Changing an antibody Fv against a bacterial thioesterase domain

The target is a bacterial protein containing a thioesterase domain. The site combines strand and loop residues, many near the start of its chain, with a helix near the end.

Target sequence: MTKLGWQPNHSFIVRMKTWFDQTDGLGILHHSHYVLLMERAQKTFFVEVMGKDTLDPAIAPDVYVVVRDLQLHYHSPIRPECEVDVILKVKKVRAAGLTVDFEFRSTDHSVLYARGSRTVCRLEGTSHQPCPWTEEFREKHEKLIG

Starting Fv: VH: DVQLQESGPSLVKPSQTLSLTCSVTGDSDTSFPLSWIRKFPGNRLEYMGYVDTIGNTFYNPSLKSRISITRDTSKNQYYLDLNSVTTEDTATYYCANYPLKYWGQGTLVTVSA VL: DIVLTQSPATLSVTPGNSVSLSCRASQSIRYDLHWYQQKSHESPRLLIKYADDLVSGIPSRFRGRGRGTRFRLSINSVETEDFGMYFCQQSKTENFTFGGGTKLEIK

The two are predicted to dock like this:
């Protein structure tokens, strides 16, 4: 994957290669694979914003999350093998939740493949209950709403 | 990391077109929008505009009729054209990435008869 | 256009003392305010992004704060290398604008 990085209006782009083994029986990117692309792109985004690349909650407590909501709207099929630009924009920061909007586009952005959103909720590691983001996480992500 | 360098003429006559090139070098896993900024005598900075990673542009409204920012992705070069210059366009011209973290060294362009 | 007004225009300080520079926006720009340093014969250097996010490699004696229309850049224990021009810049709109600058000079 290639980090294209920050764009005007607070969007962030990650360019990803799609592969033939990710297709359905019609040779079109399987609808479930978009979710994996969203997750990978959002992890790249998290590392960029927070400066920490770890899954250890003792080091980066805000990494212990679950997906609360996921929406995808498909407009045009992706036909692997090709590159896709995954465009992220922070939509909303709640006390324990983060919603990110996504677009999937061709590399010249002339084709819109899909739009969606992904909402995650931070959990406390022992109780597994929702708990507020650290102040650092909340402040850094709230600045990116636009 | 990433290095930007402006090049072009240091002297342009009034009414002519000022043309500058920004060359981008260095290994990076990041591609970025490219901006032009100028610094007038007296330390006033003016944002001129950008071209983004897909070729869309924004131009400062004060320059919109005179400015063109383009790119050649095969050469990793970006171009500024400013038409119909006057002595008020004398400035040091910089290229920079978004979010204006990497700057070129700047090139002084004097507009004089 | 969003006008950024920096004050003071010039600030004289003895090394070791602390200073604070102001930037005021003509309308709310939320957190979309960035700080740059420009020393003589150098290009601008980004110090602080999004009001208070210190850029990697910038000394921790630089601190930003503010939101909306009022922003400050603080330098704890000014060092001789800190003298030069300081600019604020907004990115709330595509038409980025800069403040007029504050010159930090030795007293």
């Amino acid at each position: 994957m290639t980090k294209l990085g920050w764009q005007p209006n607070h969007s962030f782009i990650v360019r990803m290669k799609t592969w033939f083994d990710q297709t359905d029986g019609l040779g079109i990117l399987h609808h479930s694979h978009y979710v994996l692309l969203m997750e990978r792109a959002q992890k790249t985004f998290f590392v960029e914003v927070m400066g920490k690349d770890t899954l250890d909650p003792a080091i980066a407590p805000d990494v212990y999350v679950v997906v609360r909501d996921l929406q995808l709207h498909y407009h045009s099929p992706i036909r692997p093998e090709c590159e896709v630009d995954v465009i992220l924009k922070v939509k909303k920061v709640r006390a324990a939740g983060l919603t990110v909007d996504f677009e999937f586009r061709s590399t010249d952005h002339s084709v819109l493949y899909a739009r969606g959103s992904r909402t995650v909720c931070r959990l406390e590691g022992t109780s597994h209950q929702p708990c507020p983001w650290t102040e650092e996480f909340r402040e850094k992500h709230e600045k990116l709403i636009g | 990391d990433v290095q930007l360098q402006e090049s072009g003429p240091s002297l342009v006559k009034p009414s002519q077109t000022l043309s500058l090139t920004c060359s981008v070098t260095g290994d990076s896993d990041t591609s970025f929008p490219l901006s032009w900024i100028r610094k007038f005598p007296g330390n006033r900075l003016e944002y001129m505009g950008y071209v983004d990673t897909i070729g869309n542009t924004f131009y400062n409204p004060s320059l919109k009729s005179r400015i063109s920012i383009t790119r050649d992705t095969s050469k990793n070069q970006y171009y500024l054209d400013l038409n119909s210059v006057t002595t008020e366009d004398t400035a040091t011209y910089y290229c920079a990435n978004y979010p204006l973290k990497y700057w070129g060294q700047g090139t002084l362009v004097t507009v004089s008869a | 256009d969003i006008v950024l007004t920096q004050s003071p225009a010039t600030l004289s300080v003895t090394p070791g003392n602390s200073v604070s520079l102001s930037c005021r926006a003509s309308q709310s720009i939320r957190y979309d305010l960035h700080w740059y340093q420009q020393k003589s014969h150098e290009s601008p250097r980004l110090l602080i992004k999004y009001a208070d996010d210190l850029v990697s490699g910038i000394p921790s004696r630089f601190r930003g704060r503010g939101r909306g229309t009022r922003f400050r850049l603080s330098i704890n224990s000014v060092e001789t290398e800190d003298f030069g021009m300081y600019f604020c810049q907004q990115s709330k709109t595509e038409n980025f604008t800069f403040g007029g600058g504050t010159k930090l000079e030795i007293k």

Binder residues carry the prefix H: or L: for the heavy or light chain, and unprefixed residues are the target's. Numbering runs sequentially along each chain and follows no antibody scheme. At the outset, the heavy chain meets Trp6, Gln7, Pro8, Asp108 and His109, while the light chain meets His10, Lys140, Lys143, Leu144 and Ile145. All structures and outcomes here are computed, and nothing is measured in a laboratory. Each mutant is compared with the parent sequence, meaning the best design so far.

1. What follows from H:Thr53Ile in CDR-H2 together with H:Pro99Leu in CDR-H3? Result: Predicted binding is stronger, and this mutant becomes the parent sequence. H:Thr53 only grazes Gln7, whereas the isoleucine lightly touches Leu4, Ile13, Asp85 and His109. H:Pro99 has no lasting contact, but the leucine packs on Trp6, which H:Tyr98 ceases to do. Added hydrophobic contact probably helps, although neither change can be credited alone.

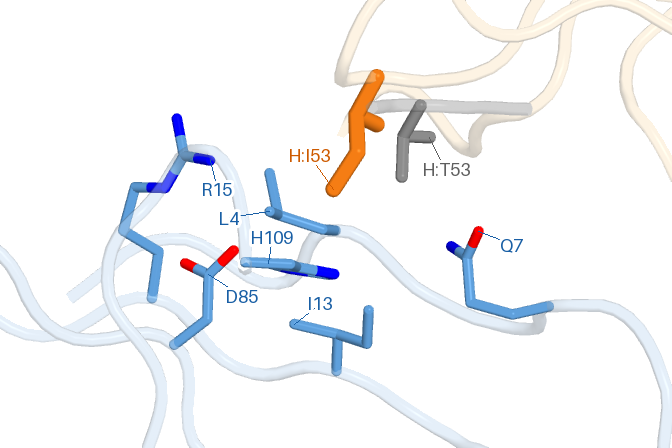
H:Thr53Ile near Leu4, Gln7, Ile13, Asp85 and His109, with the old side chain gray, the new one orange and target residues blue. Throughout, dashed lines are the polar contacts of just the one model drawn; the text goes by what most predictions agree on, which may be fewer bonds.

2. How does the design respond to L:Asp32Phe in CDR-L1 and L:Tyr50Trp in CDR-L2? Result: Predicted binding is far weaker. In the parent sequence, L:Asp32 brushes His10 and L:Tyr50 hydrogen-bonds through its backbone to Lys143. The mutant cannot be placed reliably on the target, so its contacts are unknown. Two enlarged side chains may crowd this part of the site.

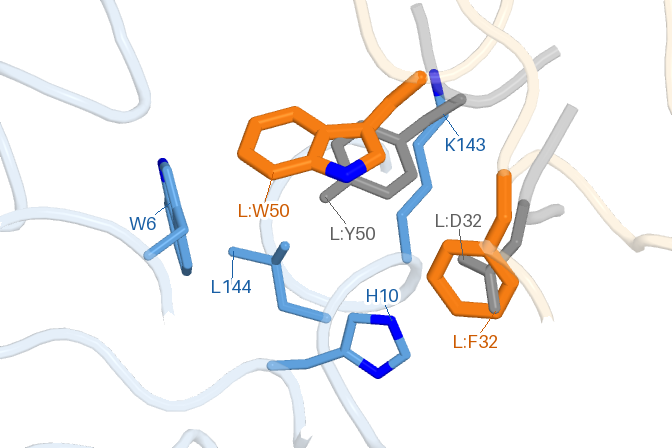
L:Tyr50Trp and L:Asp32Phe with Trp6, His10, Lys143 and Leu144.

3. What happens with H:Tyr98Phe in CDR-H3 plus L:Tyr31Glu in CDR-L1? Result: The pair greatly weakens predicted binding. H:Tyr98 normally rests against Gln7 and Pro8, and L:Tyr31 against Lys143, but no dependable pose emerges for the mutant. One change removes just a hydroxyl, while the other trades a whole ring for a charge. The second is chemically more drastic, but their effects are not separated.

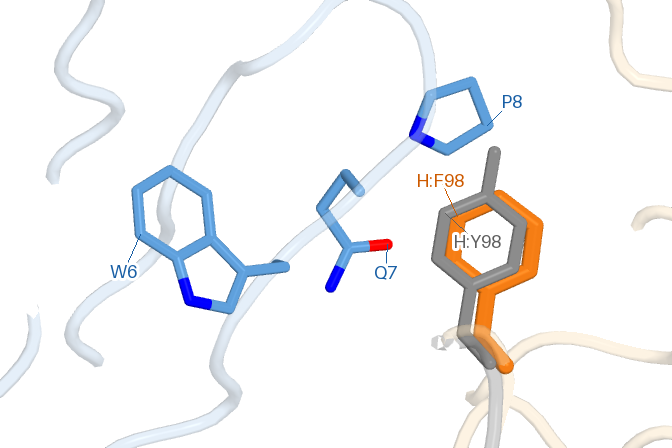
H:Tyr98Phe laid onto the parent's pose, beside Trp6, Gln7 and Pro8.

4. What is the effect of H:Pro33Val in CDR-H1 with H:Ile54Val in CDR-H2? Result: Binding is predicted to be stronger, and both valines enter the parent sequence. H:Val33 packs on Gln7 as the proline does, and H:Val54 keeps the isoleucine's contact with Asp108 and His109. With the same partners before and after, the contacts do not explain the gain.

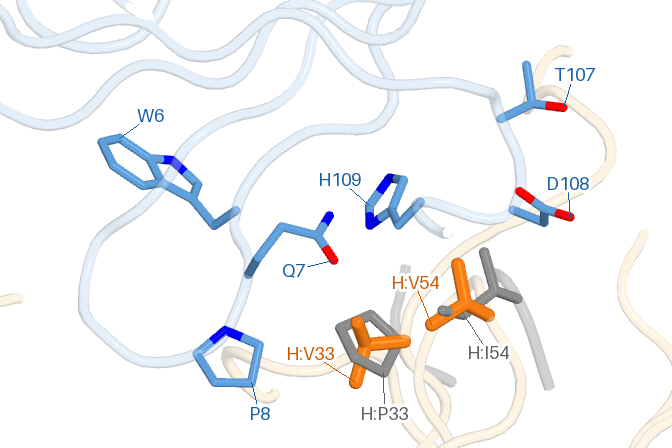
H:Ile54Val and H:Pro33Val with Trp6, Gln7, Pro8, Thr107, Asp108 and His109.

5. How do the neighbouring CDR-H2 changes H:Ile53His and H:Val54Ser fare? Result: This mutant has much weaker predicted binding. H:Ile53 packs on Gln7 and His109 in the parent sequence. The histidine stays against His109 and adds a hydrogen bond to it, but no longer packs on Gln7. The serine only skims Asp108 and His109, where the valine sits snugly. The new hydrogen bond apparently cannot make up for the lost nonpolar packing.

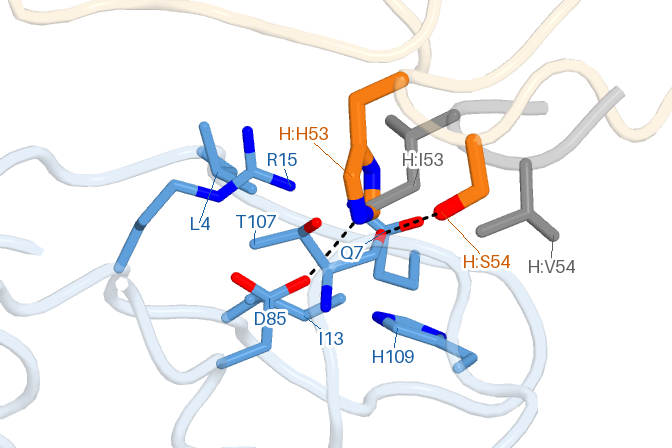
H:Ile53His and H:Val54Ser among Leu4, Gln7, Ile13, Asp85, Thr107 and His109.

6. What does H:Ser31Ala in CDR-H1 do alongside H:Tyr50Glu in CDR-H2? Result: Predicted binding becomes far weaker. H:Ser31 makes only glancing contact with Leu4 and Arg15, while H:Tyr50 packs on Pro8. The mutant's placement is too uncertain to read. Aromatic rings stack well against proline, so replacing that ring with a carboxylate is the likelier cause.

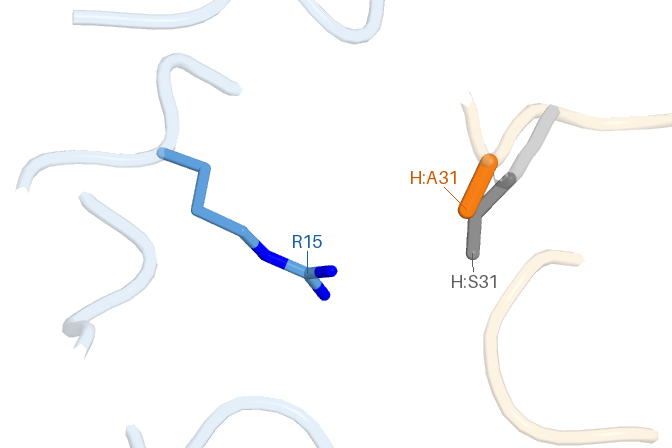
H:Ser31Ala beside Arg15.

7. What if H:Tyr50Glu is paired with H:Tyr98Glu? Result: Again, predicted binding is much weaker. Both tyrosines lie against Pro8 in the parent sequence, and H:Tyr98 also covers Gln7. No trustworthy pose is found without them. Two negative charges, costly to take out of water, seem poor substitutes for rings around an uncharged stretch of the target.

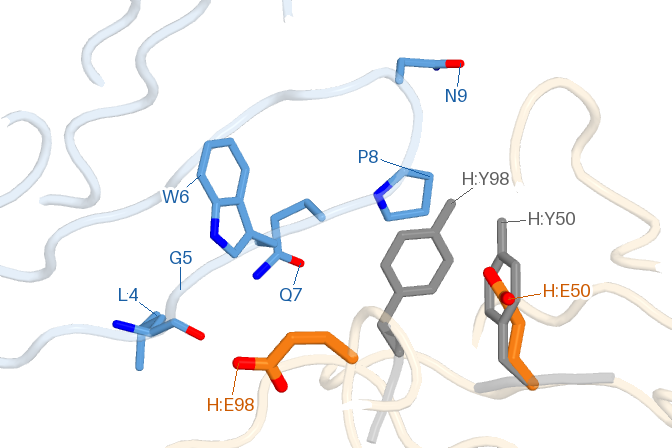
H:Tyr98Glu and H:Tyr50Glu laid onto the parent's pose, along Leu4 to Asn9.

8. Where do L:Tyr50Arg and L:Asp53Tyr, both in CDR-L2, take the design? Result: They leave predicted binding far weaker. The parent sequence has the backbone hydrogen bond from L:Tyr50 to Lys143, with L:Asp53 at the fringe of Lys140 and Lys143. The mutant has no reliable pose. Adding a positive charge and removing a negative one beside two lysines plausibly creates repulsion.

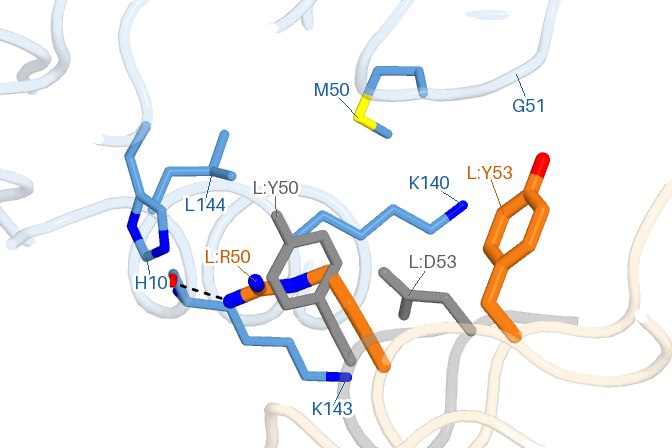
L:Tyr50Arg and L:Asp53Tyr with His10, Lys140, Lys143 and Leu144.

9. What comes of combining H:Ile53Ser with L:Asp32Gln? Result: A large drop in predicted binding follows. Beforehand, H:Ile53 packs on Gln7 and His109, and L:Asp32 just reaches His10. Afterwards the complex is too uncertain to show contacts. Serine offers little of isoleucine's nonpolar surface, which fits mutant 5, but the loss of the aspartate may matter too.

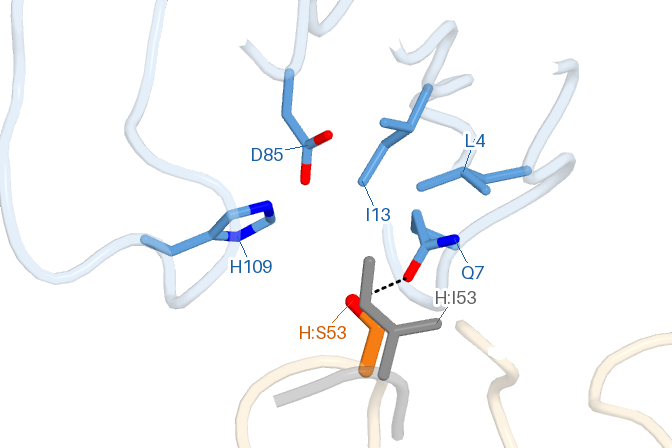
H:Ile53Ser with Leu4, Gln7, Ile13, Asp85 and His109.

10. How do L:Asp52Ser and L:Val55Glu in CDR-L2 affect the design? Result: The mutant shows stronger predicted binding and becomes the parent sequence. L:Asp52 forms a salt bridge with Lys143 but also sits near the like-charged Glu139. Serine hydrogen-bonds to Lys143 without that repulsion, and L:Tyr50 gains packing on the same lysine. Neither valine nor glutamate at L:55 holds a steady target contact. Relief of the charge conflict is a reasonable explanation, though the serine is not tested alone.

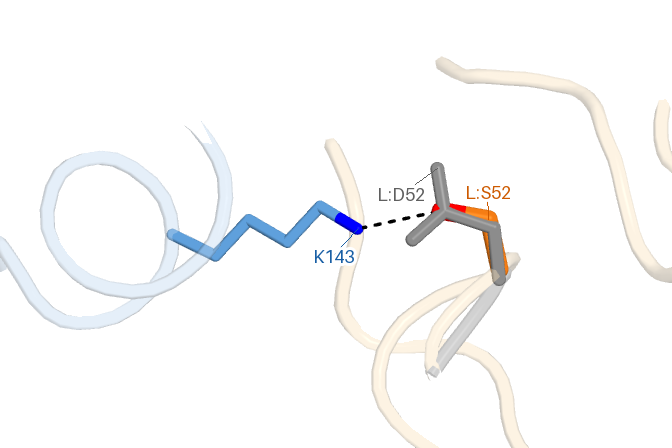
L:Asp52Ser beside Lys143.

11. What is the outcome of H:Val33Asp together with H:Tyr98Trp? Result: Binding is expected to be far weaker. In the current parent sequence, H:Val33 lightly touches Trp6, Gln7 and Pro8, and H:Tyr98 packs on the last two. The mutant cannot be positioned with confidence. A partly buried charge, an oversized ring or both could disturb the fit around this strand.

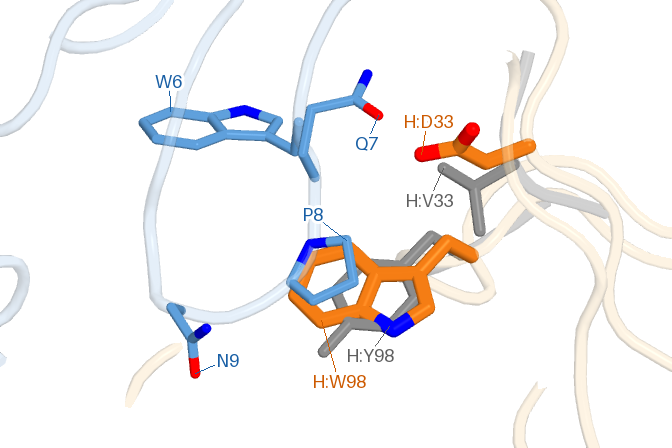
H:Tyr98Trp and H:Val33Asp laid onto the parent's pose, with Trp6, Gln7, Pro8 and Asn9.

12. What happens when H:Leu99Phe accompanies L:Asp32Ser? Result: Predicted binding is weaker. Phenylalanine packs on Trp6 just as leucine does. The serine loses the aspartate's faint contacts with His10 and Lys143, while L:Tyr50 picks up a hydrogen bond to His10. The acid may provide useful attraction near these residues, or the ring may fit Trp6 less well, and the contacts cannot decide between them.

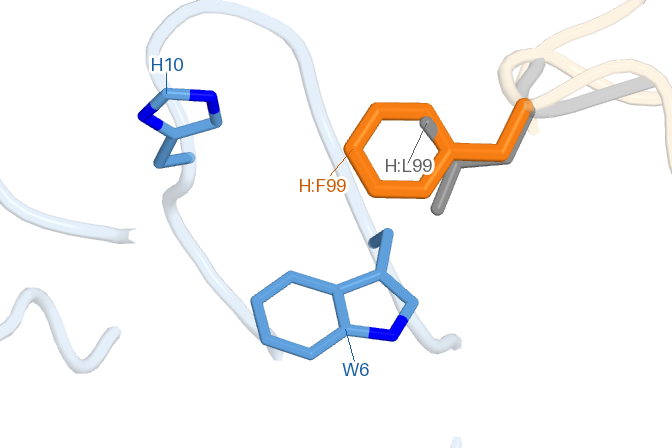
H:Leu99Phe with Trp6 and His10.

13. What do H:Ser31His and H:Tyr50Phe do together? Result: Predicted binding is about the same, and the parent sequence is retained. H:Ser31 grazes Leu4, and the histidine grazes both Leu4 and Arg15. Phenylalanine preserves the tyrosine's packing on Pro8. Taken with mutants 6 and 7, this suggests that the ring at H:50 matters more than its hydroxyl.

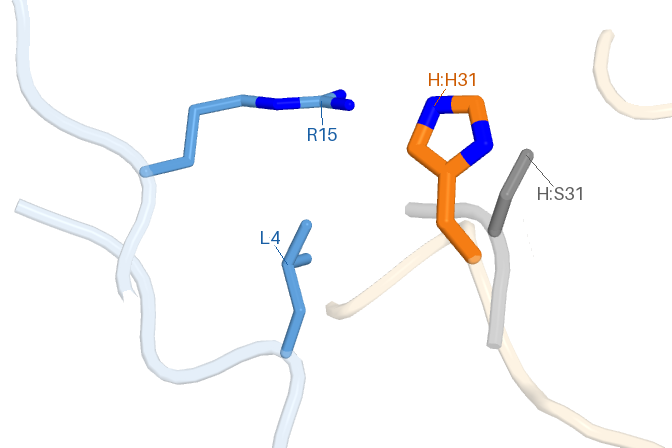
H:Ser31His beside Leu4 and Arg15.

14. How does H:Thr30Ser in CDR-H1 fare with L:Tyr31Glu? Result: Predicted binding turns out much weaker. Threonine and serine at H:30 both skim Thr2 and Leu4. The glutamate still lies against Lys143 but forms no salt bridge, and L:Tyr50 loses its packing on that lysine. Since mutant 3 shares L:Tyr31Glu, the lysine's long hydrocarbon stem may need a ring here more than its tip needs another opposite charge.

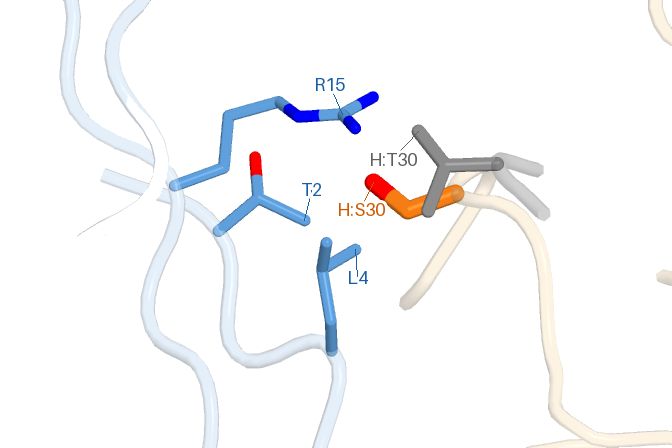
H:Thr30Ser with Thr2, Leu4 and Arg15.

15. What results from H:Ile53Ser combined with L:Tyr50Glu? Result: The prediction is for far weaker binding. The serine gives up the isoleucine's packing on His109 and merely brushes Gln7 and Ile13. The glutamate keeps the backbone hydrogen bond and packing with Lys143, but loses the tyrosine's contact with Leu144. Both chains thus shed nonpolar contact, and either loss could account for the decline.

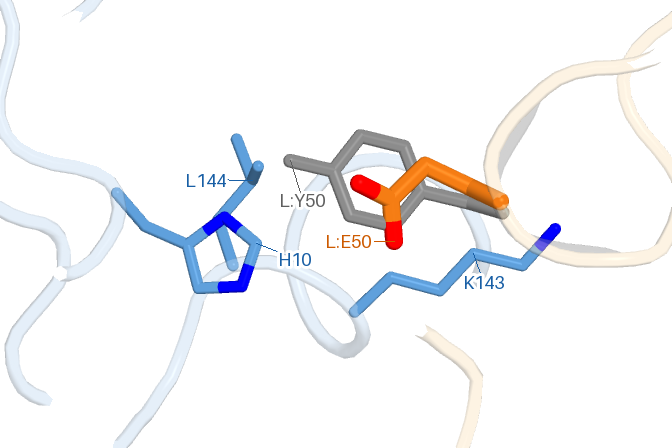
L:Tyr50Glu with His10, Lys143 and Leu144.

16. What is the effect of L:Tyr50Lys with L:Asp53Gly? Result: This pair weakens predicted binding. The lysine keeps the backbone hydrogen bond and packing with Lys143 and adds a hydrogen bond to that residue's backbone, but it no longer packs on Leu144. L:Asp53 packs on Lys140 and forms a salt bridge with Lys143, whereas glycine scarcely reaches Lys143. Those losses probably outweigh the extra hydrogen bond.

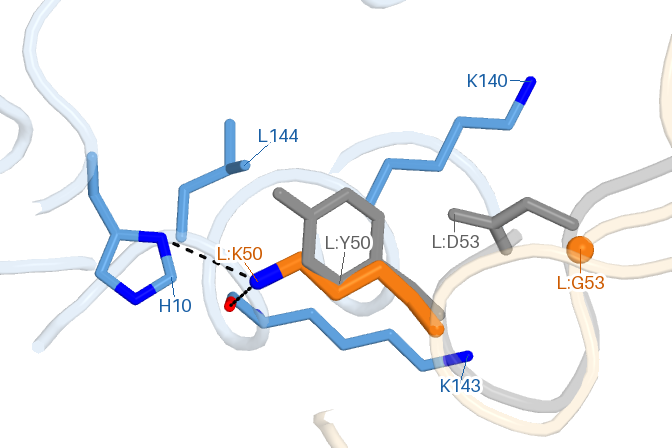
L:Tyr50Lys and L:Asp53Gly with His10, Lys140, Lys143 and Leu144.

The best design overall is mutant 10, which carries H:Pro33Val, H:Thr53Ile, H:Ile54Val, H:Pro99Leu, L:Asp52Ser and L:Val55Glu. Its predicted binding is far stronger than that of the starting Fv, although the modelled interface is only moderately certain.

Final Fv: VH: DVQLQESGPSLVKPSQTLSLTCSVTGDSDTSFVLSWIRKFPGNRLEYMGYVDIVGNTFYNPSLKSRISITRDTSKNQYYLDLNSVTTEDTATYYCANYLLKYWGQGTLVTVSA VL: DIVLTQSPATLSVTPGNSVSLSCRASQSIRYDLHWYQQKSHESPRLLIKYASDLESGIPSRFRGRGRGTRFRLSINSVETEDFGMYFCQQSKTENFTFGGGTKLEIK

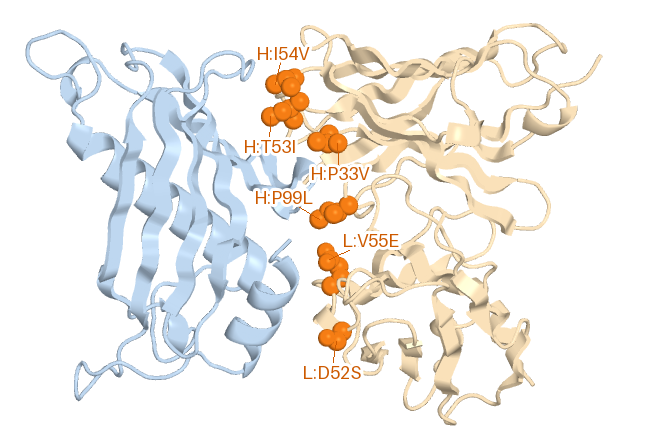
The whole final complex, with the target pale blue, the binder pale orange and the side chains that differ from the start as orange spheres.

On the heavy chain, the predictions favor aromatic and aliphatic packing. Pro8 is covered by tyrosine or phenylalanine at H:50 and by H:Tyr98, which also meets Gln7. Leucine at H:99 suits Trp6, valine fits at H:33, and the branched nonpolar pair H:Ile53 and H:Val54 suits the loop holding Asp108 and His109.

On the light chain, the favored arrangement centres on Lys143. L:Tyr31 and L:Tyr50 pack against it, with L:Tyr50 also reaching Leu144. A neutral serine at L:52 hydrogen-bonds to it without repelling Glu139, and L:Asp53 supplies a salt bridge while resting on Lys140. L:Arg30, never varied, hydrogen-bonds to the backbone of Ile145.

Because every mutant carries two changes, the cautions apply to patterns more firmly than to single residues. The predictions argue against acids near Gln7 and Pro8, polar residues at H:53 and H:54, and replacing L:Tyr31, L:Asp32, L:Tyr50, L:Asp53 or H:Tyr98 in the ways tried. Above all, they favor keeping close packing over trading it for an extra charge or hydrogen bond.